Engineer: The target is the chemotaxis protein CheW from Bacillota: MAEQVVVFGVAGKSYALPIDHVREVVAWSSPTPLPGAPPLVEGVVRLRDEVIPVVDLGRRFGTGRVRPDAEARILVVEWDGQVAGLIVDEVTEVMQLAPDQVSPPAPIAVDPVERVVSGIARVGERLVLILDLHKVVHRAAEAVATASEAGGDPVA

The starting design is a 68-residue minibinder: SRRRAVIRFEGTPEEMERLARGFRESARRSELLLELFRASGVELEAVEVRPLDPRRATLDIFVRRAEQ

This is the structural model for those sequences.
């Protein structure tokens, strides 16, 4: 049975998440910044009766903040009882992928972005990078903390 | 004294009470939300709904900047 994914764009590259992790897709709205925050987290947005953190995937992947135009979206994602918003340049489609369309990621990447890819799908003549949602959100926070500690700023 | 900041939403009192419940529940269940705040250099301190008048209220989310 094919598995559905939501396909979205960031800086001209295509990514996807399994649809069961995507609660909804909403138009971009301006995040409320976290005071004194480093650039990794844009802040929070209100979504009906929730306040959720949002991560700009352009900044997360090192390609620059997503531009807030009419195509920009927030993917509201859910996993393990947690909720976050992912700011992306556009959401292009929902499609079904057969298991044989998905390959493991190439061995290799030292690039931190590639550490969060769980699979690669071919869609027509382009590749779609399937993200591991837990790693996108959790590892980014952990990686920043590790780099800061290695920079020689001890607590004392 | 420590730096303290507010993330503020405004709406009707009923809307802000619902929003506060939603946020508190997310913060209780999701250590990742708190880790994202920490990665941003802030810690969640308090969540309050403050009436302004019978038709308006704010939800104030107080955060404190982590010391450097």
């Amino acid at each position: 049975m094919a598995e559905q994914v939501v396909v979205f764009g960031v800086a001209g590259k295509s990514y996807a998440l399994p649809i069961d992790h995507v609660r909804e897709v909403v138009a971009w709205s301006s995040p409320t910044p976290l005071p004194g925050a480093p650039p990794l987290v844009e802040g929070v947005v209100r979504l009906r009766d929730e306040v959720i953190p949002v991560v700009d995937l352009g900044r997360r992947f090192g390609t620059g903040r997503v531009r807030p135009d009419a195509e920009a979206r927030i993917l509201v994602v859910e996993w393990d009882g947690q909720v976050a918003g992912l700011i992306v340049d556009e959401v292009t489609e929902v499609m079904q992928l057969a298991p044989d369309q998905v390959s493991p990621p190439a061995p290799i990447a030292v690039d931190p972005v590639e550490r969060v890819v769980s699979g690669i799908a071919r869609v027509g003549e382009r590749l779609v990078l399937i993200l591991d949602l837990h790693k996108v959100v959790h590892r980014a926070a952990e990686a920043v903390a590790t780099a800061s500690e290695a920079g020689g700023d001890p607590v004392a | 004294s420590r730096r303290r900041a507010v993330i503020r939403f405004e709406g009707t009192p009923e809307e802000m009470e619902r929003l506060a419940r939603g946020f508190r529940e997310s913060a209780r269940r999701s250590e990742l939300l708190l880790e994202l705040f920490r990665a941003s250099g802030v810690e969640l301190e308090a969540v309050e709904v403050r009436p302004l008048d019978p038709r308006r209220a704010t939800l104030d989310i107080f955060v404190r900047r982590a010391e450097q």

Where do they meet?

Analyst: Every structure and binding outcome here is computed, and none is measured. The binder's first helix lies against target R46, D49, E50 and V51. Its second helix covers a largely hydrophobic surface that includes target L34, V41, P53, W79 and V137, while its strands reach the target loop from T32 to P35. Each design modifies the parent sequence, meaning the best so far, and substitution positions always refer to the binder.

Engineer: After E to L at position 10 and S to P at position 30, does the binder bind more or less avidly?

Analyst: Far less avidly, the prediction says, and it has no reliable placement on the target. In the parent sequence, strand residue E10 grazes target R46, and loop residue S30 hydrogen bonds to target Q82. Leucine removes a negative charge near the arginine, while proline removes the hydroxyl and restricts the loop. Either could be responsible.

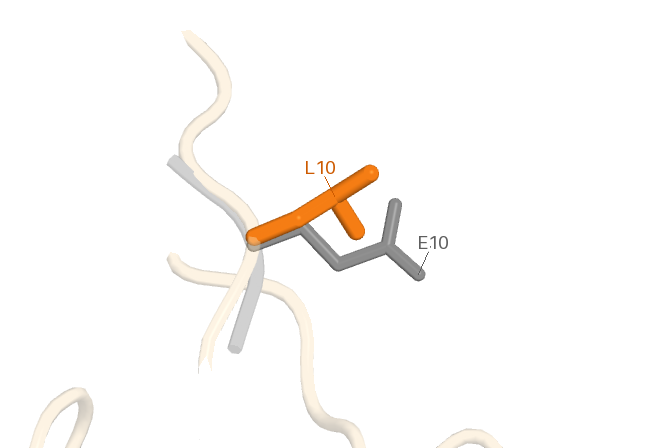
E to L at binder position 10 is overlaid on the parent's pose, old side chain gray and new orange, with no target residue (blue in close-ups) near enough to draw. Only one of the repeated predictions is pictured each time, with dashes for its possible hydrogen bonds; the description keeps to bonds found in a majority of the models.

Engineer: Does the design with L to Y at position 33 lose affinity?

Analyst: Yes, predicted affinity falls. Binder L33, in the second helix, rests against target P53, a natural nonpolar partner. Tyrosine may be too bulky or too polar for that spot, though its contacts are uncertain.

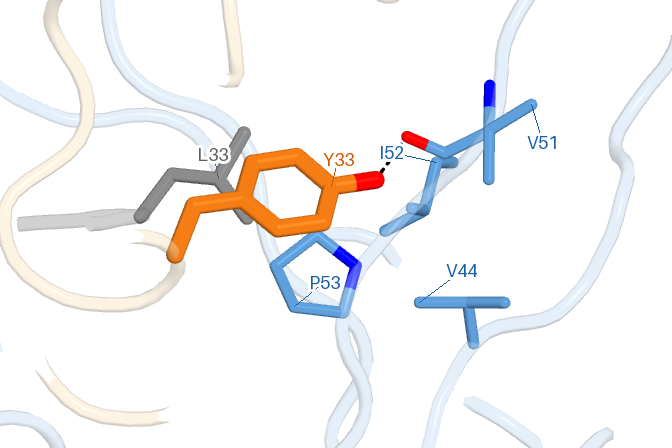
L to Y at binder position 33 is shown with target V44, V51, I52 and P53.

Engineer: Evaluate M to E at position 16 with S to L at position 40: better binder, worse, or equivalent?

Analyst: A much worse binder, as modelled, with no dependable bound arrangement. Binder M16, in the first helix, only brushes target R46, while S40, in the second, fits against target L34 and A37. Leucine may crowd that target loop, but its effect cannot be separated from the glutamate's.

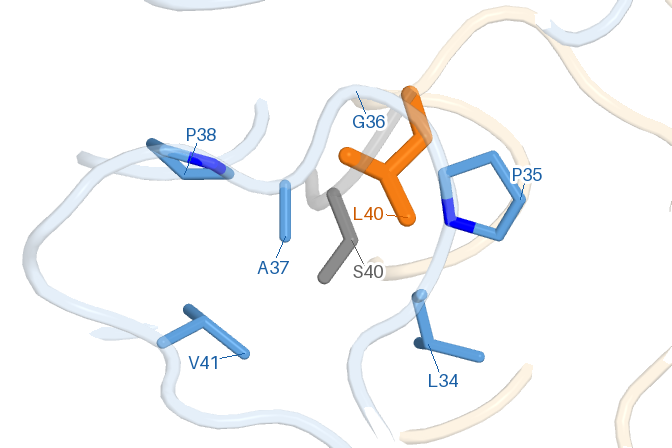
S to L at binder position 40 is shown with target L34 through P38 and V41.

Engineer: With S to T at position 26 and S to L at position 40, is binding more or less avid?

Analyst: Less avid, by prediction, and again the placement is uncertain. Binder S26, in the first helix, has no lasting target contact. Both designs containing L40 lose ground, which suggests a small side chain suits that position, although neither tests it alone.

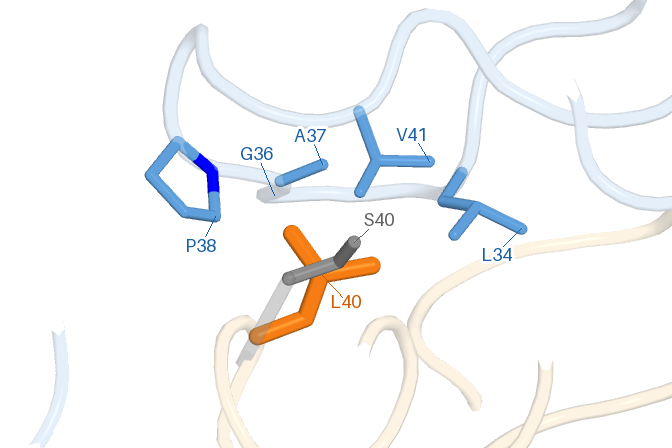
S to L at binder position 40 is overlaid on the parent's pose beside target L34, A37, P38 and V41.

Engineer: Does S to N at position 26 with L to D at position 32 cost affinity?

Analyst: Yes, a large loss is predicted. Binder L32, in the second helix, nestles against target W79, Q82 and V137. Burying aspartate there would strip water from a charge without supplying a positive partner. That is a plausible cause, but no clear complex emerges and N26 may contribute.

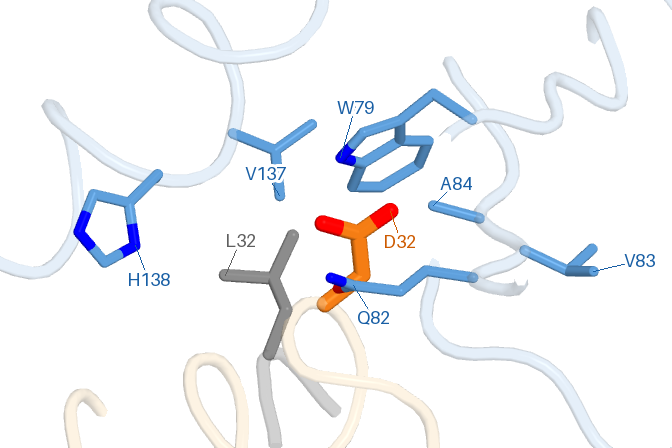
L to D at binder position 32 is overlaid on the parent's pose near target W79, Q82, V137 and H138.

Engineer: Is I to Y at position 61 better, worse, or equivalent?

Analyst: Worse, in the prediction. Binder I61 sits in the third strand without a persistent target contact, and the variant cannot be placed reliably, so the contacts do not explain the loss.

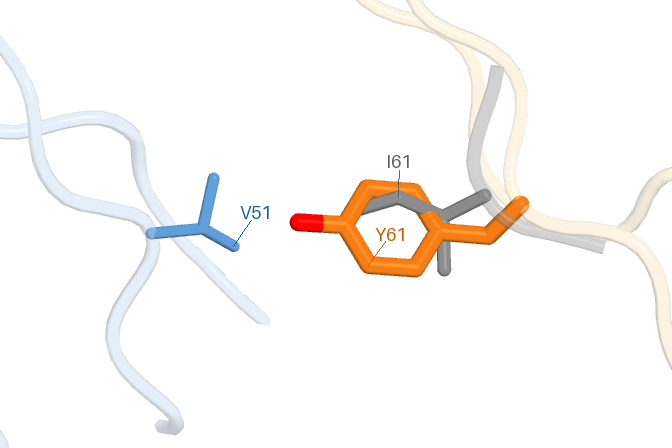
I to Y at binder position 61 is shown with target V51.

Engineer: After L to K at position 19 and L to F at position 36, is binding more or less avid?

Analyst: Far less avid, as computed, with no settled binding mode. Binder L19, in the first helix, lies against target R46, D49, E50 and V51, while L36, in the second, meets target V41 and P53. Lysine may bury a charge beside R46 despite the nearby acids, and phenylalanine may overfill its site.

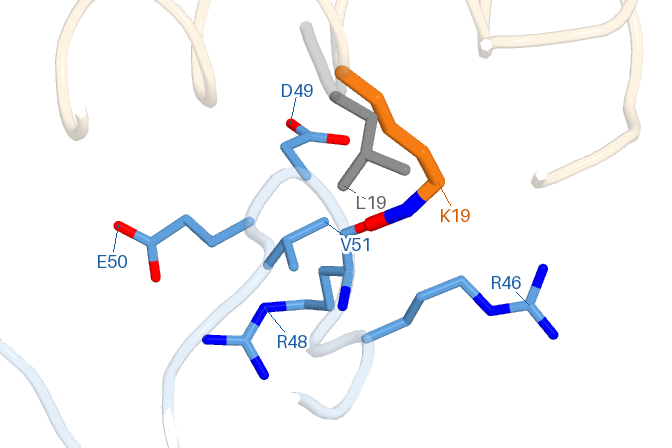
L to K at binder position 19 is shown with target R46 and R48 through V51.

Engineer: Does E to K at position 15 lose affinity?

Analyst: Yes, affinity is expected to drop. Binder E15, in the first helix, makes only glancing contact with target R46, but charges act at a distance. Lysine probably turns attraction into repulsion, although the variant's geometry is too uncertain to show it.

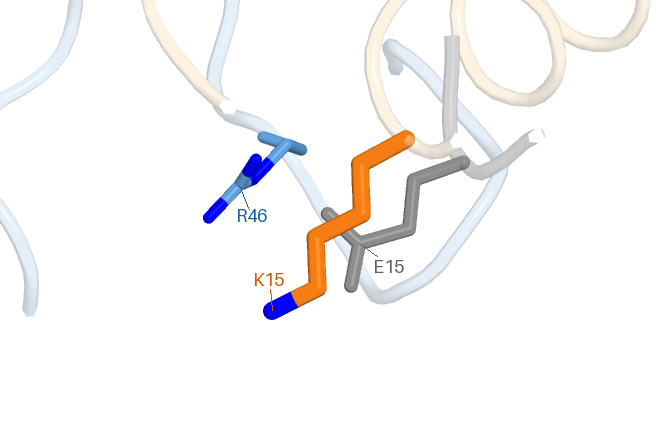
E to K at binder position 15 is shown with target R46.

Engineer: Evaluate G to S at position 22 with E to A at position 35.

Analyst: A better binder, by prediction. In the first helix, G22 hardly reaches target D49, whereas S22 contacts target E50 and hydrogen bonds to the backbone of V51. In the second, A35 gives up glutamate's hydrogen bond to target H138 and sets its methyl group against target A141 and V144. Binder E31 now bonds to H138 and touches A141, binder L32 gains target V55, and binder I7 loses target T32. Either substitution could supply the gain, and both enter the parent sequence.

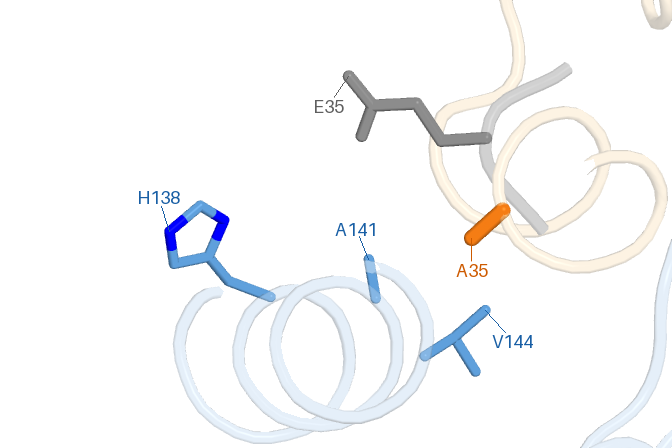
E to A at binder position 35 is shown with target H138, A141 and V144.

Engineer: After L to F at position 19, does it bind more or less avidly?

Analyst: Far less avidly, according to the prediction, and no trustworthy complex remains. This substitution stands alone, so hydrophobicity is evidently not enough. The site formed by target R46, D49, E50 and V51 seems to suit leucine's shape better than a broad, rigid ring.

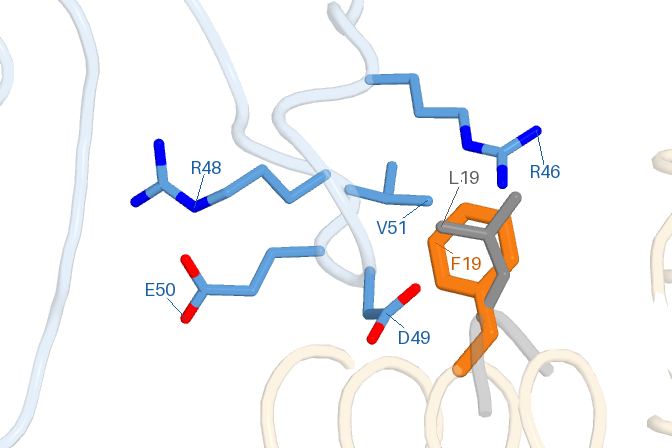
L to F at binder position 19 is shown with target R46 and R48 through V51.

Engineer: Does I to L at position 7 with R to E at position 55 lose affinity?

Analyst: No, it gains predicted affinity. In the binder's first strand, I7 contacts target L34 and P35, while L7, branching farther from the backbone, meets target T32. Loop position 55 has no sustained target contact with either residue, though reversing its charge could matter indirectly. The contacts do not settle which helps, and both are carried forward.

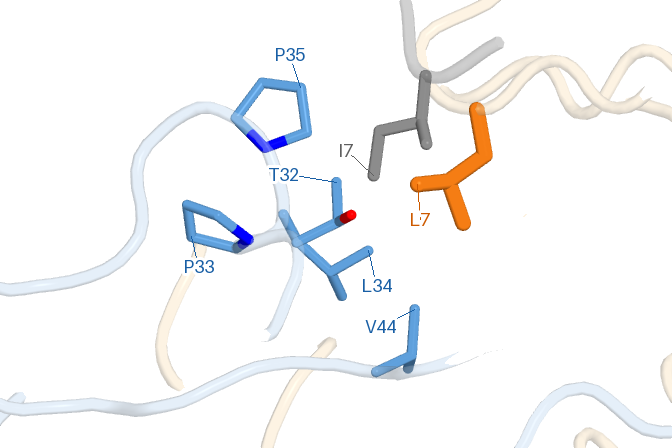
I to L at binder position 7 is shown with target T32 through P35 and V44.

Engineer: Is A to Y at position 39 better, worse, or equivalent?

Analyst: A worse binder, as modelled. Binder A39, in the second helix, touches target V144, and tyrosine extends that to target A37, P38, A147 and S148. Binder R29 also gains a hydrogen bond to the backbone of target D80, but binder L36 shifts from target P53 to V41. The ring may wedge the helix out of its preferred seat, so touching more of the target need not help.

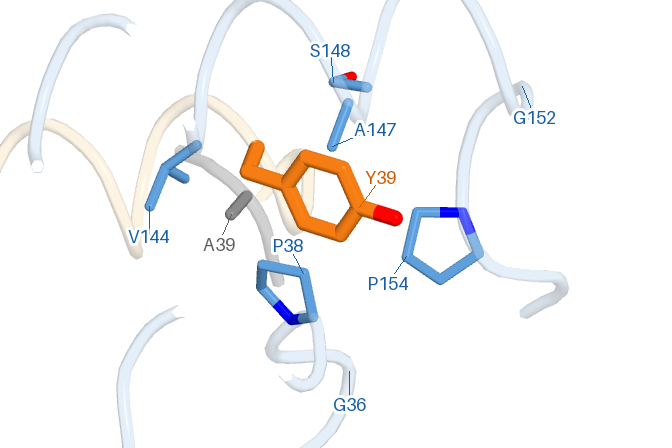
A to Y at binder position 39 is shown with target P38, V144, A147 and S148.

Engineer: After A to E at position 5 and S to N at position 30, is binding more or less avid?

Analyst: More avid, the prediction suggests. Both are loop positions. Binder E5 reaches target P35, where A5 has no steady partner in the parent sequence. Binder S30 by now only skims target P53 and Q82, whereas N30 rests on P53 and hydrogen bonds to the backbone of target V83. The longer amide plausibly bridges a gap, though its effect is not isolated. Both substitutions stay.

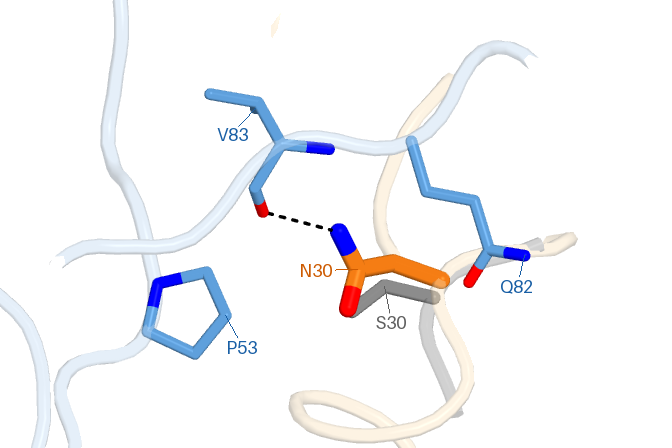
S to N at binder position 30 is shown with target P53, Q82 and V83.

Engineer: Does V to P at position 6 cost affinity?

Analyst: No, computed affinity rises, and P6 joins the parent sequence. Valine and proline alike only graze target P35. Around them, binder R4 replaces E5 against P35, and binder E31 gains target V137. Proline may hold this binder loop in a useful shape, since its own contact explains little.

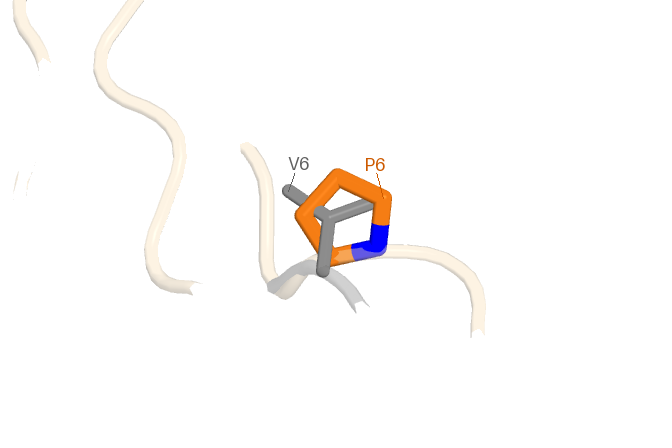
V to P at binder position 6 is shown with no target residue near enough to draw.

Engineer: Evaluate L to Q at position 19 with L to W at position 32.

Analyst: A much worse binder, by prediction. Binder Q19 keeps leucine's partners and adds a hydrogen bond to the backbone of target R48. Binder W32 keeps target P53, V55, A140 and A141, loses V137, and adds E42, V144 and V54, bonding to the last one's backbone. Meanwhile binder N30 loses its packing against target P53, and binder E31 loses target V137. The new bonds may not repay burying a polar amide, or the indole may displace its neighbours.

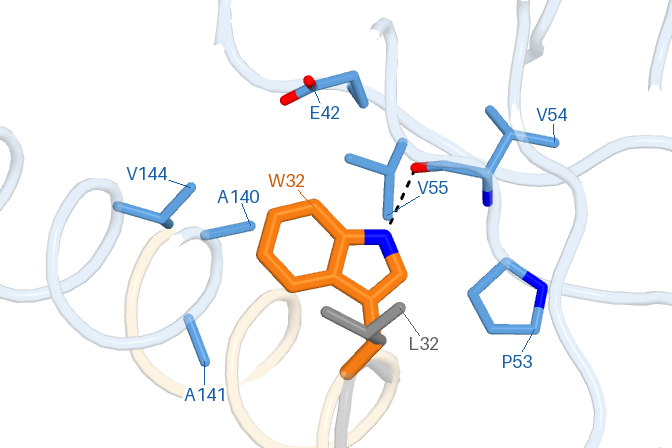
L to W at binder position 32 is shown with target E42, P53 through V55, A140, A141 and V144.

Engineer: After L to V at position 19 and L to E at position 36, is binding more or less avid?

Analyst: Far less avid, as predicted. The shorter V19 retains only target D49. Binder L36 lies on target G43 and P53, but E36 instead meets target L34, P39 and V41, hydrogen bonding to the backbones of L40 and V41. Binder E31, A39 and S40 lose target V137, V41 and A37 respectively. Lost nonpolar packing at either substituted position could outweigh the new bonds.

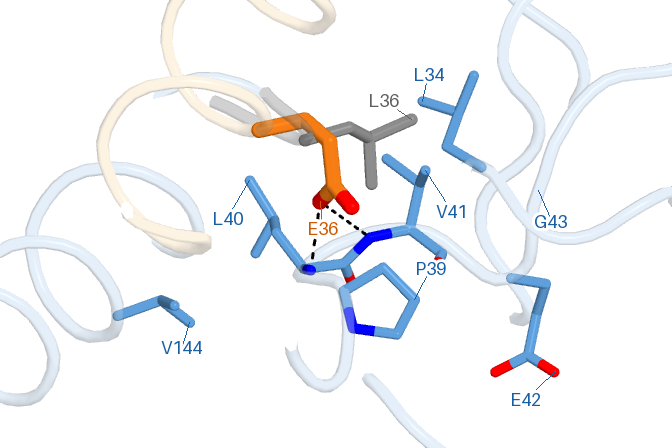
L to E at binder position 36 is shown with target L34, P39 through G43 and V144.

Engineer: Which design is best overall?

Analyst: The one carrying E5, P6, L7, S22, N30, A35 and E55. It is predicted to bind far better than the start, with a confidently modelled interface: SRRREPLRFEGTPEEMERLARSFRESARRNELLLALFRASGVELEAVEVRPLDPERATLDIFVRRAEQ

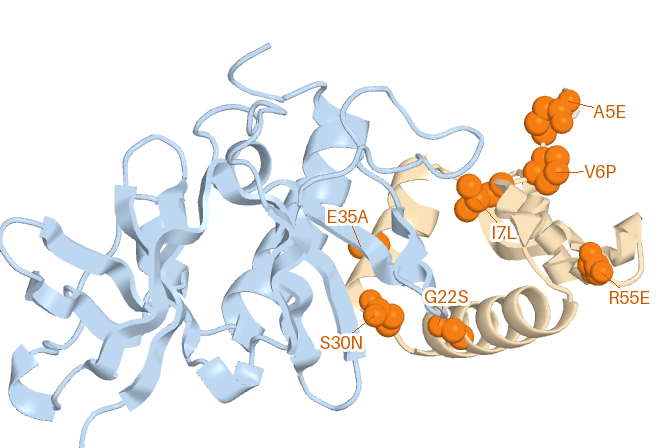
The final complex shows the target in pale blue and the binder in pale orange, with side chains that differ from the start as orange spheres.

Engineer: What does this target want from a binder?

Analyst: The predictions favor a closely fitted nonpolar core: binder L19 against target R46 and D49 through V51, flanked by binder F9 and F23, and binder L32, L33 and L36 around target P53. Single substitutions support leucine at 19 and 33, while the evidence at 32 and 36 comes from pairs.

Around that core, they favor complementary polar groups, with binder E15 facing target R46, binder R18 facing target D49, and binder E31 bonding to target H138. Serine at 22 and asparagine at 30 suit the target strands nearby, though each arrives with another substitution. Proline at 6 and, less certainly, leucine at 7 suit the target loop around P35. Small residues appear to fit best at 35, 39 and 40.

They disfavor aromatic rings at 19, 33, 39 and 61, a positive charge at 15, and probably charged or polar replacements for the core leucines. Extra contacts and hydrogen bonds do not improve predicted binding in the designs that give up packing against target P53.